# Fitting a nanobody to an exposed strand of a DUF1990 protein

An exposed β-strand poses a double chemical problem. Its backbone offers hydrogen bonds only to a partner in the proper geometry, while its side chains mix nonpolar surfaces that favor burial with charges that are costly to strip of water. The site examined here, on a DUF1990 domain-containing protein from Acidobacteriota, combined such a strand with a neighboring loop and helix. The binder was a 126-residue nanobody, numbered sequentially rather than by an antibody scheme. All structures were computed, so every binding effect is a prediction, not a measurement.

Target sequence: MFRFLKPSAAAIETTIAAARSLPASTPALLTLLDGPIAPQPPRGFVHDVRCTELGRGREIFERARTALSAWVPFDLGWVRVANPDVPVRAGSIVAVQAHTLGLWSLNLSRITETVDTPQLFGFIYATTRLHVEMGRERFLLVYDPATESVTYLLEAISRPRHPLAMLGYPFARLMQHRFAIESHLRLRAVVNGE

Starting nanobody: QVQLVESGGGLVQAGGSLRLSCAASGRTFSKYDMGWFRQAQGKEREFVATIMRPASFTYYTNSVKGRFTISRDDATNTVYLQMNSLKPEDTAIYYCAAVRSDDGYLKKDPGEYDYWGQGTQVTVSS

Structure prediction before any mutation:
């Protein structure tokens, strides 16, 4: 859904409430622990993977877990989670608001899988019909106790759905790459005390 | 001065196994994404498997998922491809490749890789 005016808090809450009854509208293309179900996405879908080291040590991993739970990877100025108190839990609806080229979008996804162990923290969400794209996105933090490396993985399999997303797809691809870069930088800065 | 040298290829019956090795020299590749590609007669070089840095995430082409396993040993600067349940369709020259993991993106296109081995032939008979 695209708009020229910033949505009101009431409009956002109404949209989130409507999304709570909506299933994930995307096939199971991606699993949280095993990644893609097939190495080739279906026709029209693209597969994006970005993986970076945030830092080292148990403390960095715990700060990253807290930051991801607070939606820090989405706190980018041009993107935010409009319902930031939503828990990282299967069934939760995450409302991602973006502002680019004078257009506001609000995109609703359902969390389908989560993991929370001493070495792994993360989730997948799948788009609902109230999203301008269709697909799944995997957000995963990994702590390697042998090297103490803390890694953040951002992985998506998606295609455009909304006509404006289809028309502006080259620009949408640039914004997806911008999101991946800034998300990693923002998370890394926060966990290391900026 | 930088070399990637594949070994472990050969002739094997369908259903058999082979383990390919890629010994890297002249540089430590611990900060590199490492991959395996293959080229069958008359076909383009195609992606088989990649092991990324950091955290060693692995990705496979569909036709080999569940049968092949990529792994790496940074102490010996070596990458492996364990190939199980081999089929005649797996017959190809197999190449090891490396690219610096500067941007953290997954790379499946041969043109994205900077270093290449000379290849090892794998032939699977029926």
């Amino acid at each position: 859904m695209f708009r020229f005016l910033k949505p009101s808090a009431a409009a956002i809450e109404t949209t989130i409430a409507a999304a709570r009854s909506l299933p994930a509208s995307t096939p199971a293309l991606l699993t949280l622990l095993d990644g893609p179900i097939a190495p080739q996405p279906p026709r029209g879908f693209v597969h994006d993977v970005r993986c970076t080291e945030l830092g080292r040590g148990r403390e960095i991993f715990e700060r990253a877990r807290t930051a991801l739970s607070a939606w820090v990877p989405f706190d980018l100025g041009w993107v935010r989670v409009a319902n930031p108190d939503v828990p990282v839990r299967a069934g939760s609806i995450v409302a991602v608001q973006a502002h680019t080229l004078g257009l506001w979008s609000l995109n609703l996804s359902r969390i389908t899988e989560t993991v929370d162990t001493p070495q792994l923290f993360g989730f997948i969400y799948a788009t609902t019909r109230l999203h301008v794209e269709m697909g799944r996105e995997r957000f995963l933090l990994v702590y390697d106790p042998a090297t103490e490396s803390v890694t953040y993985l951002l992985e998506a399999i998606s295609r455009p759905r909304h006509p404006l997303a289809m028309l502006g797809y080259p620009f949408a691809r640039l914004m997806q790459h911008r999101f991946a870069i800034e998300s990693h930088l923002r998370l890394r800065a926060v966990v290391n005390g900026e | 001065q930088v070399q990637l040298v594949e070994s472990g290829g050969g002739l094997v019956q369908a259903g058999g196994s082979l383990r390919l090795s890629c010994a890297a020299s002249g540089r430590t590749f611990s900060k590199y994404d490492m991959g395996w590609f293959r080229q069958a007669q008359g076909k383009e070089r195609e992606f088989v498997a990649t092991i990324m840095r950091p955290a060693s995430f692995t990705y496979y082409t569909n036709s080999v998922k569940g049968r092949f396993t990529i792994s790496r040993d940074d102490a010996t600067n070596t990458v492996y491809l364990q190939m199980n349940s081999l089929k005649p369709e797996d017959t190809a020259i197999y190449y090891c490749a490396a690219v610096r993991s500067d941007d953290g993106y997954l790379k499946k296109d041969p043109g994205e890789y900077d270093y290449w081995g000379q290849g090892t032939q794998v032939t699977v008979s029926s």

In the starting model, the binder's CDR3 loop paired with the backbone of target Val49 to Cys51, and CDR2 lay against the adjoining sheet. Each trial altered the incumbent, meaning the best design up to that point.

## Trial 1: Y105W

Y105W, placed in the starting design, shifted predicted binding favorably. In CDR3, Tyr105 had packed against target Arg50 and hydrogen-bonded to it. Tryptophan gave up the bond but kept the packing, extending it to Val49 and to His177, Ala180 and Ile181 on the target's helix. The larger ring probably gained by spanning strand and helix. Trp105 was carried forward.

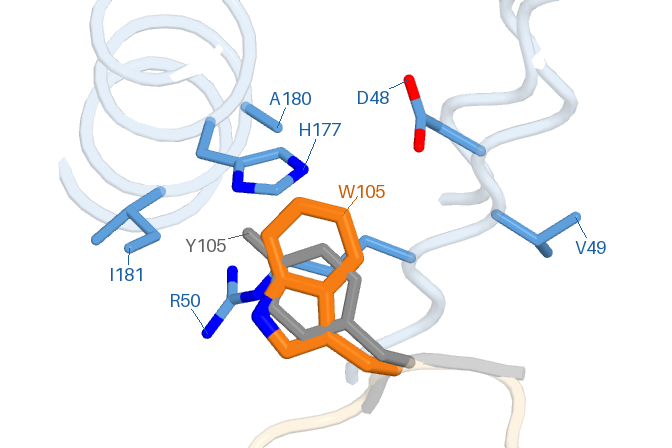
Y105W near target Val49, Arg50, His177, Ala180 and Ile181, with the old side chain gray, the new one orange and target residues blue. Throughout, dashed lines are the polar contacts of just the one model drawn; the text counts only contacts that most of the models share.

## Trial 2: P54Q and L106K

The variant with P54Q and L106K was predicted to bind far less strongly than the incumbent. Pro54 in CDR2 had rested on target Cys51, Thr52, Glu53 and Thr151, while Leu106 in CDR3 met Val49 through both side chain and backbone. The variant could not be placed reliably, leaving no new contacts to interpret. Putting polar groups at these packing positions may have been costly, but neither substitution could be blamed alone. Both were discarded.

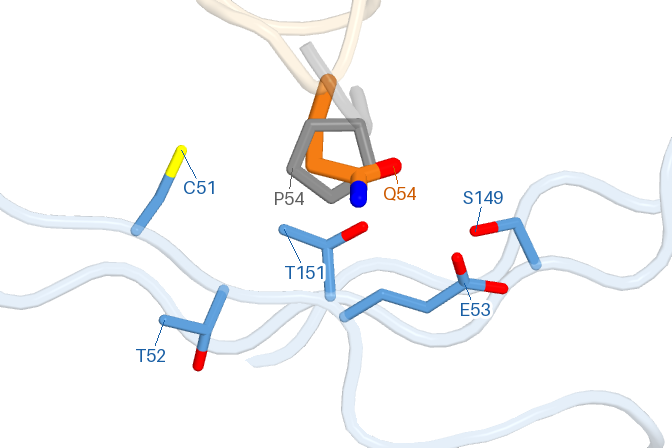
P54Q near target Cys51, Thr52, Glu53 and Thr151.

## Trial 3: Y59V and G104R

When Y59V and G104R were introduced, the modeled complex was much weaker. Tyr59 in CDR2 had covered target Pro36, His47, Val49 and Glu155, hydrogen-bonding to the last; the short valine reached only Ile37. In CDR3, Arg104 lay against target Arg50 and lacked the backbone bond that glycine had made with Cys51. Binder Phe57 also left target Leu140, and binder Lys65 lost its bond to Pro36. Either substitution could have contributed, and neither was kept.

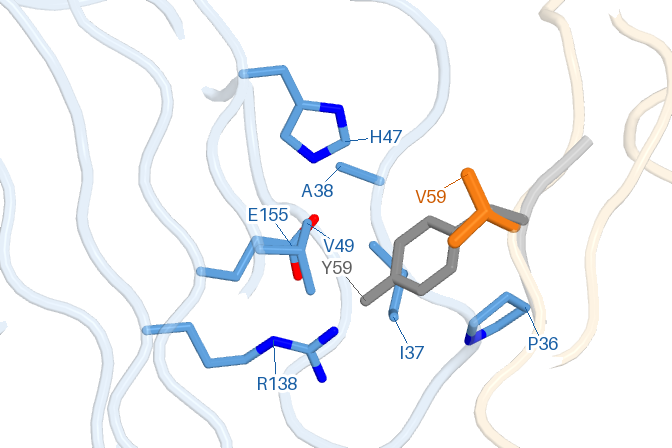
Y59V near target Pro36, Ile37, His47, Val49 and Glu155.

## Trial 4: W105R and K108Y

Calculations indicated that W105R with K108Y disfavored complex formation. Arg105 only grazed target Val49 and Arg50, giving up tryptophan's helix contacts. Further along CDR3, Lys108 had been in marginal contact with target Pro39 and His47. Tyrosine settled on Pro39, but framework Asn62 lost its own contact there. The missing indole was a plausible cause, though it was not tested separately, and the incumbent stood.

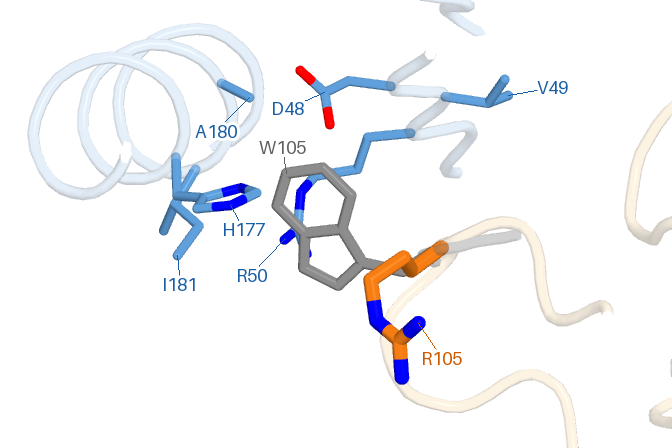
W105R near target Val49, Arg50, His177, Ala180 and Ile181.

## Trial 5: Y59K

Y59K, compared with the incumbent, was predicted to reduce affinity. Lysine formed a salt bridge with target Glu155, but it also brought positive charge close to target Arg138 and surrendered the ring's packing. Binder Pro54 and Phe57 lost some contacts too. The ion pair apparently could not repay these costs, so Tyr59 stayed.

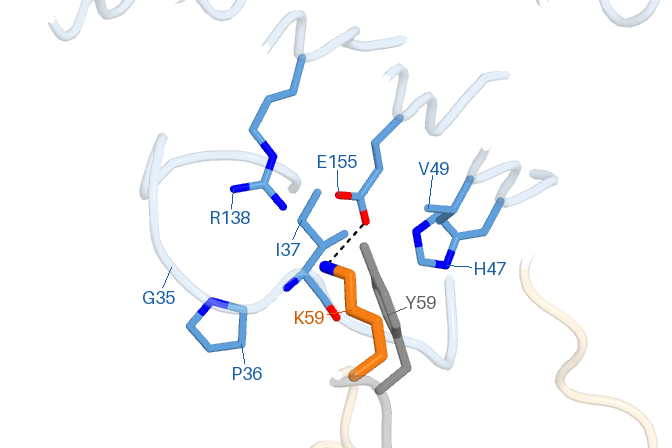
Y59K near target His47, Val49, Arg138 and Glu155.

## Trial 6: G104W

The binder carrying G104W underperformed the incumbent in predicted binding. Tryptophan preserved the backbone bond to target Cys51 and added packing on Arg50 and Thr52, while binder Met52 gained contact with Cys51. However, binder Trp105 lost target Ile181 and binder Phe57 lost Leu140. Bulk here seemed to unsettle neighboring contacts, and glycine was retained.

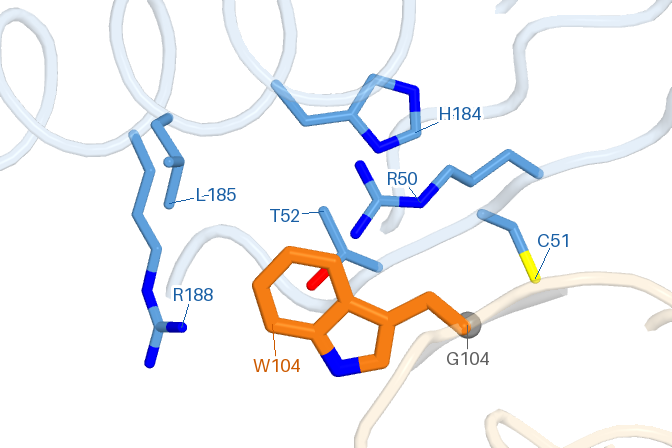
G104W near target Arg50, Cys51 and Thr52.

## Trial 7: P54A and K108R

P54A and K108R together moved predicted binding in a favorable direction. Ala54 kept only target Cys51 from proline's broader footprint, and binder Met52 shifted from Val49 to Cys51. Where lysine had scarcely engaged the target, Arg108 packed on His47 and hydrogen-bonded to both that residue's side chain and its backbone. The flat guanidinium group, rich in hydrogen-bond donors, offered a reasonable explanation, although its share was not isolated. Both substitutions entered the incumbent.

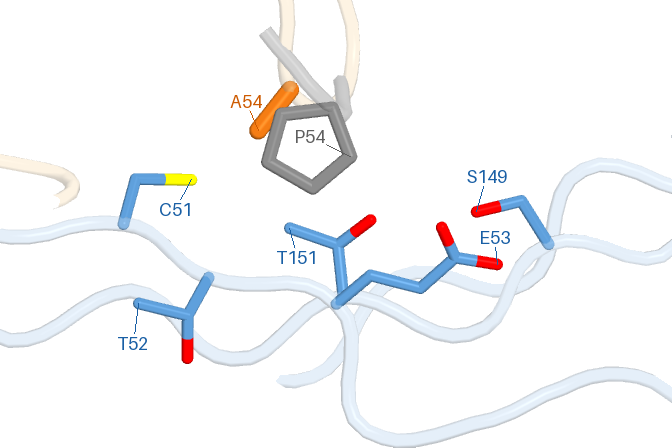
P54A near target Cys51, Thr52, Glu53 and Thr151.

## Trial 8: S101N

The S101N variant was predicted to bind about as strongly as the incumbent. Neither small polar residue at this CDR3 position made lasting contact with the target. Binder Phe57 picked up contact with target Pro36, without evident benefit, and Ser101 remained.

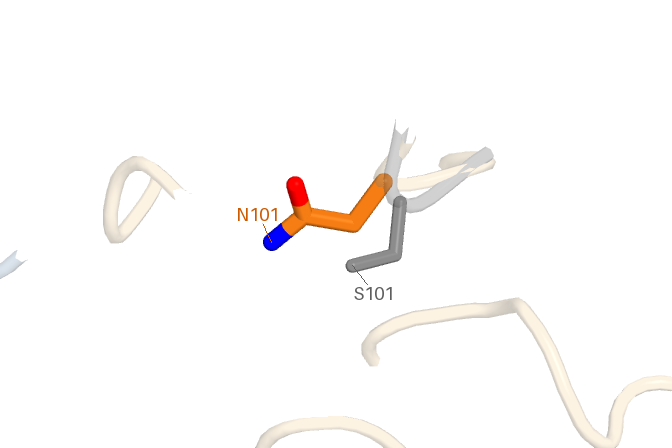
S101N, with no target residue near enough to be drawn.

## Trial 9: Y59T and D103S

With Y59T and D103S introduced, the modeled complex was weaker. Like valine before it, Thr59 reached only target Ile37. Ser103 in CDR3 kept aspartate's hydrogen bond to target Arg50, as expected for a bond made through the binder's backbone. Binder Thr58 gained a backbone pairing with Ile37, but Arg108 lost its bond to the His47 backbone. The contacts pointed more toward the loss of tyrosine, without proving it. The pair was dropped.

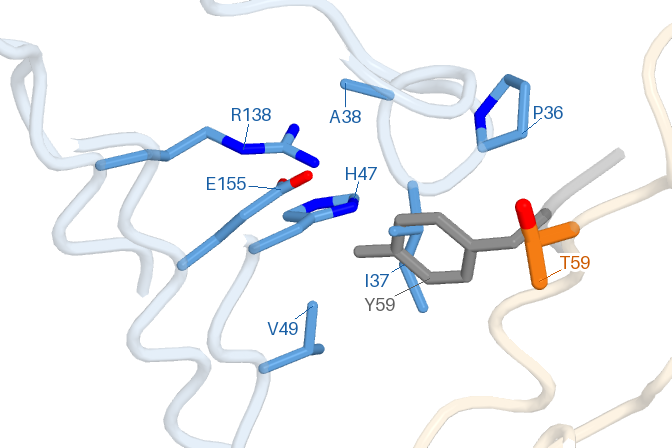
Y59T near target Pro36, Ile37, His47, Val49 and Glu155.

## Trial 10: Y59F and W105P

Calculations indicated that Y59F with W105P strongly disfavored complex formation. Phe59, lacking the hydroxyl, lost the bond to target Glu155 and packed only on Ile37. Pro105 made slight contact with Val49 and Arg50 and none with the helix. Binder Gly104 also lost its bond to Cys51, perhaps because proline constrained the adjacent backbone. Binder Asp103 gained packing on Thr52 and a salt bridge with target Arg188, but these did not compensate, and neither substitution was kept.

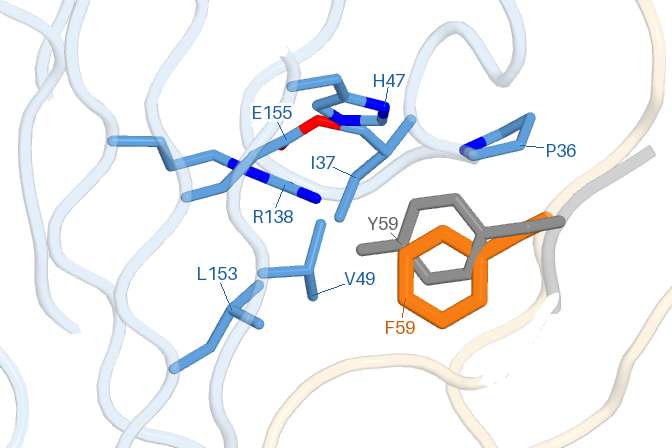
Y59F near target Pro36, Ile37, His47, Val49 and Glu155.

## Trial 11: G104S and L106K

Relative to the incumbent, G104S with L106K was predicted to reduce affinity sharply. The backbone bonds from these positions to target Cys51 and Val49 vanished, as did that from binder Asp103 to Arg50. Ser104 only skimmed Val49 and Arg50, and Lys106 lay loosely near target His47, Asp48 and Arg173. Trp105 gained Asp48 but lost Ile181, and Arg108 lost its bond to the His47 backbone. CDR3 appeared to have slipped off its strand pairing, so the incumbent was unchanged.

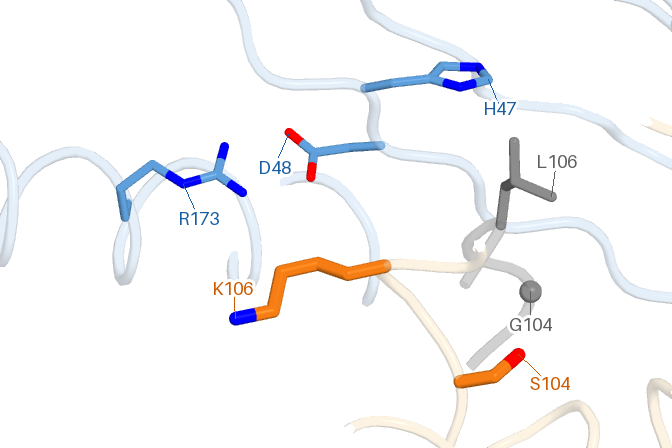
G104S and L106K near target His47, Asp48 and Arg173, with the old binder laid onto the new pose.

## Trial 12: T28D and D109E

The binder carrying T28D and D109E outperformed the incumbent in predicted binding. Position 28 in CDR1 gained a negative charge, and the acidic side chain at position 109 in CDR3 grew longer. Neither position touched the target steadily before or afterward, so the contacts did not explain the gain. Both substitutions were carried forward.

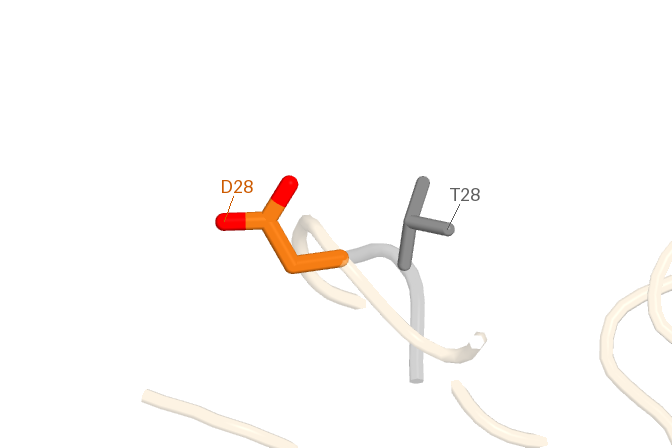
T28D, with the old binder laid onto the new pose and no target residue near enough to be drawn.

## Trial 13: R53H and A54L

R53H and A54L, placed in the incumbent, shifted predicted binding favorably. Binder Arg53 in CDR2 had formed a salt bridge with target Glu53 while sitting near the like charge of target Arg56. Histidine made no stable contact, removing attraction and repulsion alike. Leu54 extended alanine's packing from Cys51 to Thr52 and Glu53. Better coverage, relief of repulsion or both may have helped, and the pair was adopted.

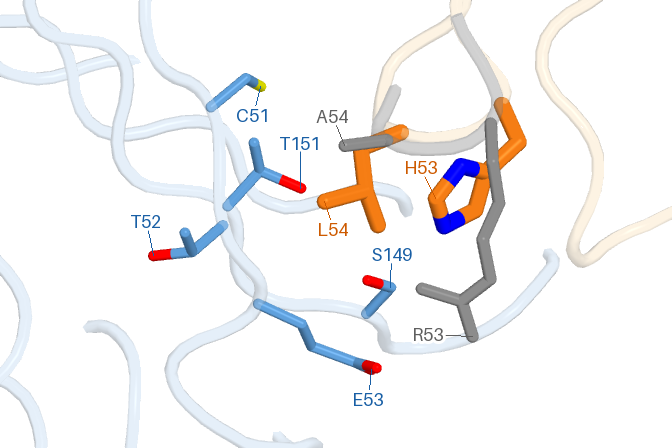
A54L and R53H near target Cys51, Thr52 and Glu53.

## Trial 14: L54P and W105Y

The variant with L54P and W105Y was predicted to bind far less strongly than the incumbent. Both substitutions restored starting residues. Proline now touched target Glu53 and Ser149 but not Cys51 or Thr52, and Tyr105 packed only on Arg50. Binder Tyr59 gained a hydrogen bond to target Arg138. The result agreed with the advantage of tryptophan in the first trial, although proline may have added to the loss. Leu54 and Trp105 stayed.

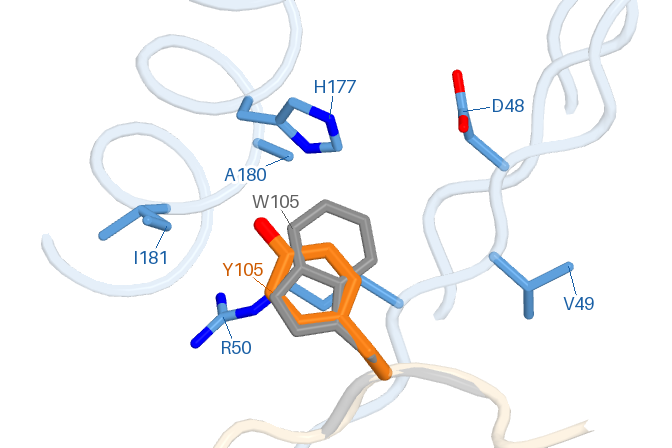
W105Y near target Val49, Arg50, His177, Ala180 and Ile181.

## Trial 15: A55G

When A55G was introduced, the modeled complex was about as tight as before. The methyl group of Ala55 in CDR2 had rested on target Val142 and Thr151, whereas glycine made no persistent contact. Binder Arg108 gained packing on His47. The methyl seemed to contribute little on balance, but its removal offered no advantage, so alanine was kept.

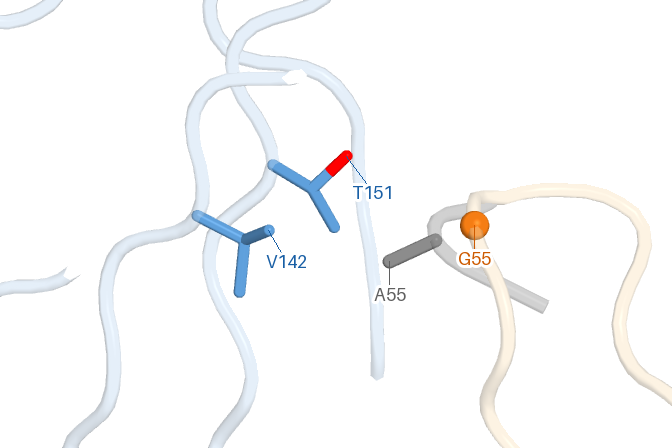
A55G near target Val142 and Thr151.

## What the predictions favored

The best design emerged from trial 13 and was predicted to bind far better than the start, with a confidently modeled interface. It differed by T28D, R53H, P54L, Y105W, K108R and D109E.

Final nanobody: QVQLVESGGGLVQAGGSLRLSCAASGRDFSKYDMGWFRQAQGKEREFVATIMHLASFTYYTNSVKGRFTISRDDATNTVYLQMNSLKPEDTAIYYCAAVRSDDGWLKREPGEYDYWGQGTQVTVSS

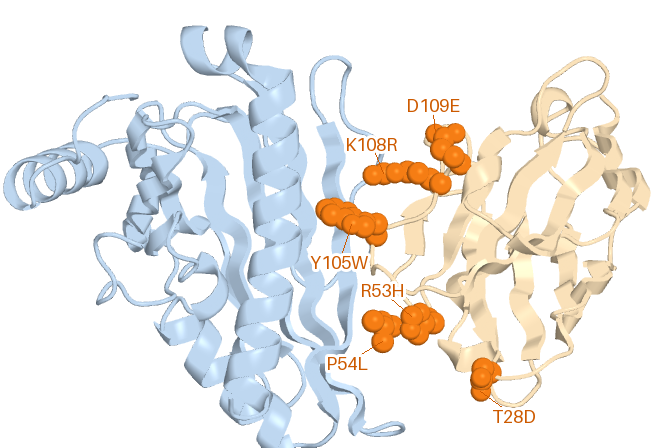
The final complex, with the target pale blue, the binder pale orange and side chains that differ from the start as orange spheres.

The predictions favored a CDR3 whose backbone at positions 103, 104 and 106 hydrogen-bonded to the target's Val49 to Cys51 stretch. Glycine suited position 104, and leucine at 106 covered target Ile37 and Val49. Tryptophan at 105, the only gain traced to a single substitution, linked that strand to the helix. Arginine at 108 supplied hydrogen bonds to target His47.

In CDR2, the favored surface was largely nonpolar. Met52, Leu54 and Phe57 clustered around target Cys51, with Phe57 also covering Leu140, Val142 and Leu153. Tyrosine remained the choice at 59, although in the final model it packed on target Ile37, Ala38, Pro39 and His47 without bonding to Glu155, which left the role of its hydroxyl uncertain. Positions 55 and 101 tolerated the modest substitutions tried.

The models argued against enlarging Gly104, replacing Trp105 or Tyr59, and placing lysine at 106, though much of that evidence came from paired substitutions. They also discouraged pursuing a salt bridge where a like charge sat nearby, or at the expense of packing and backbone pairing.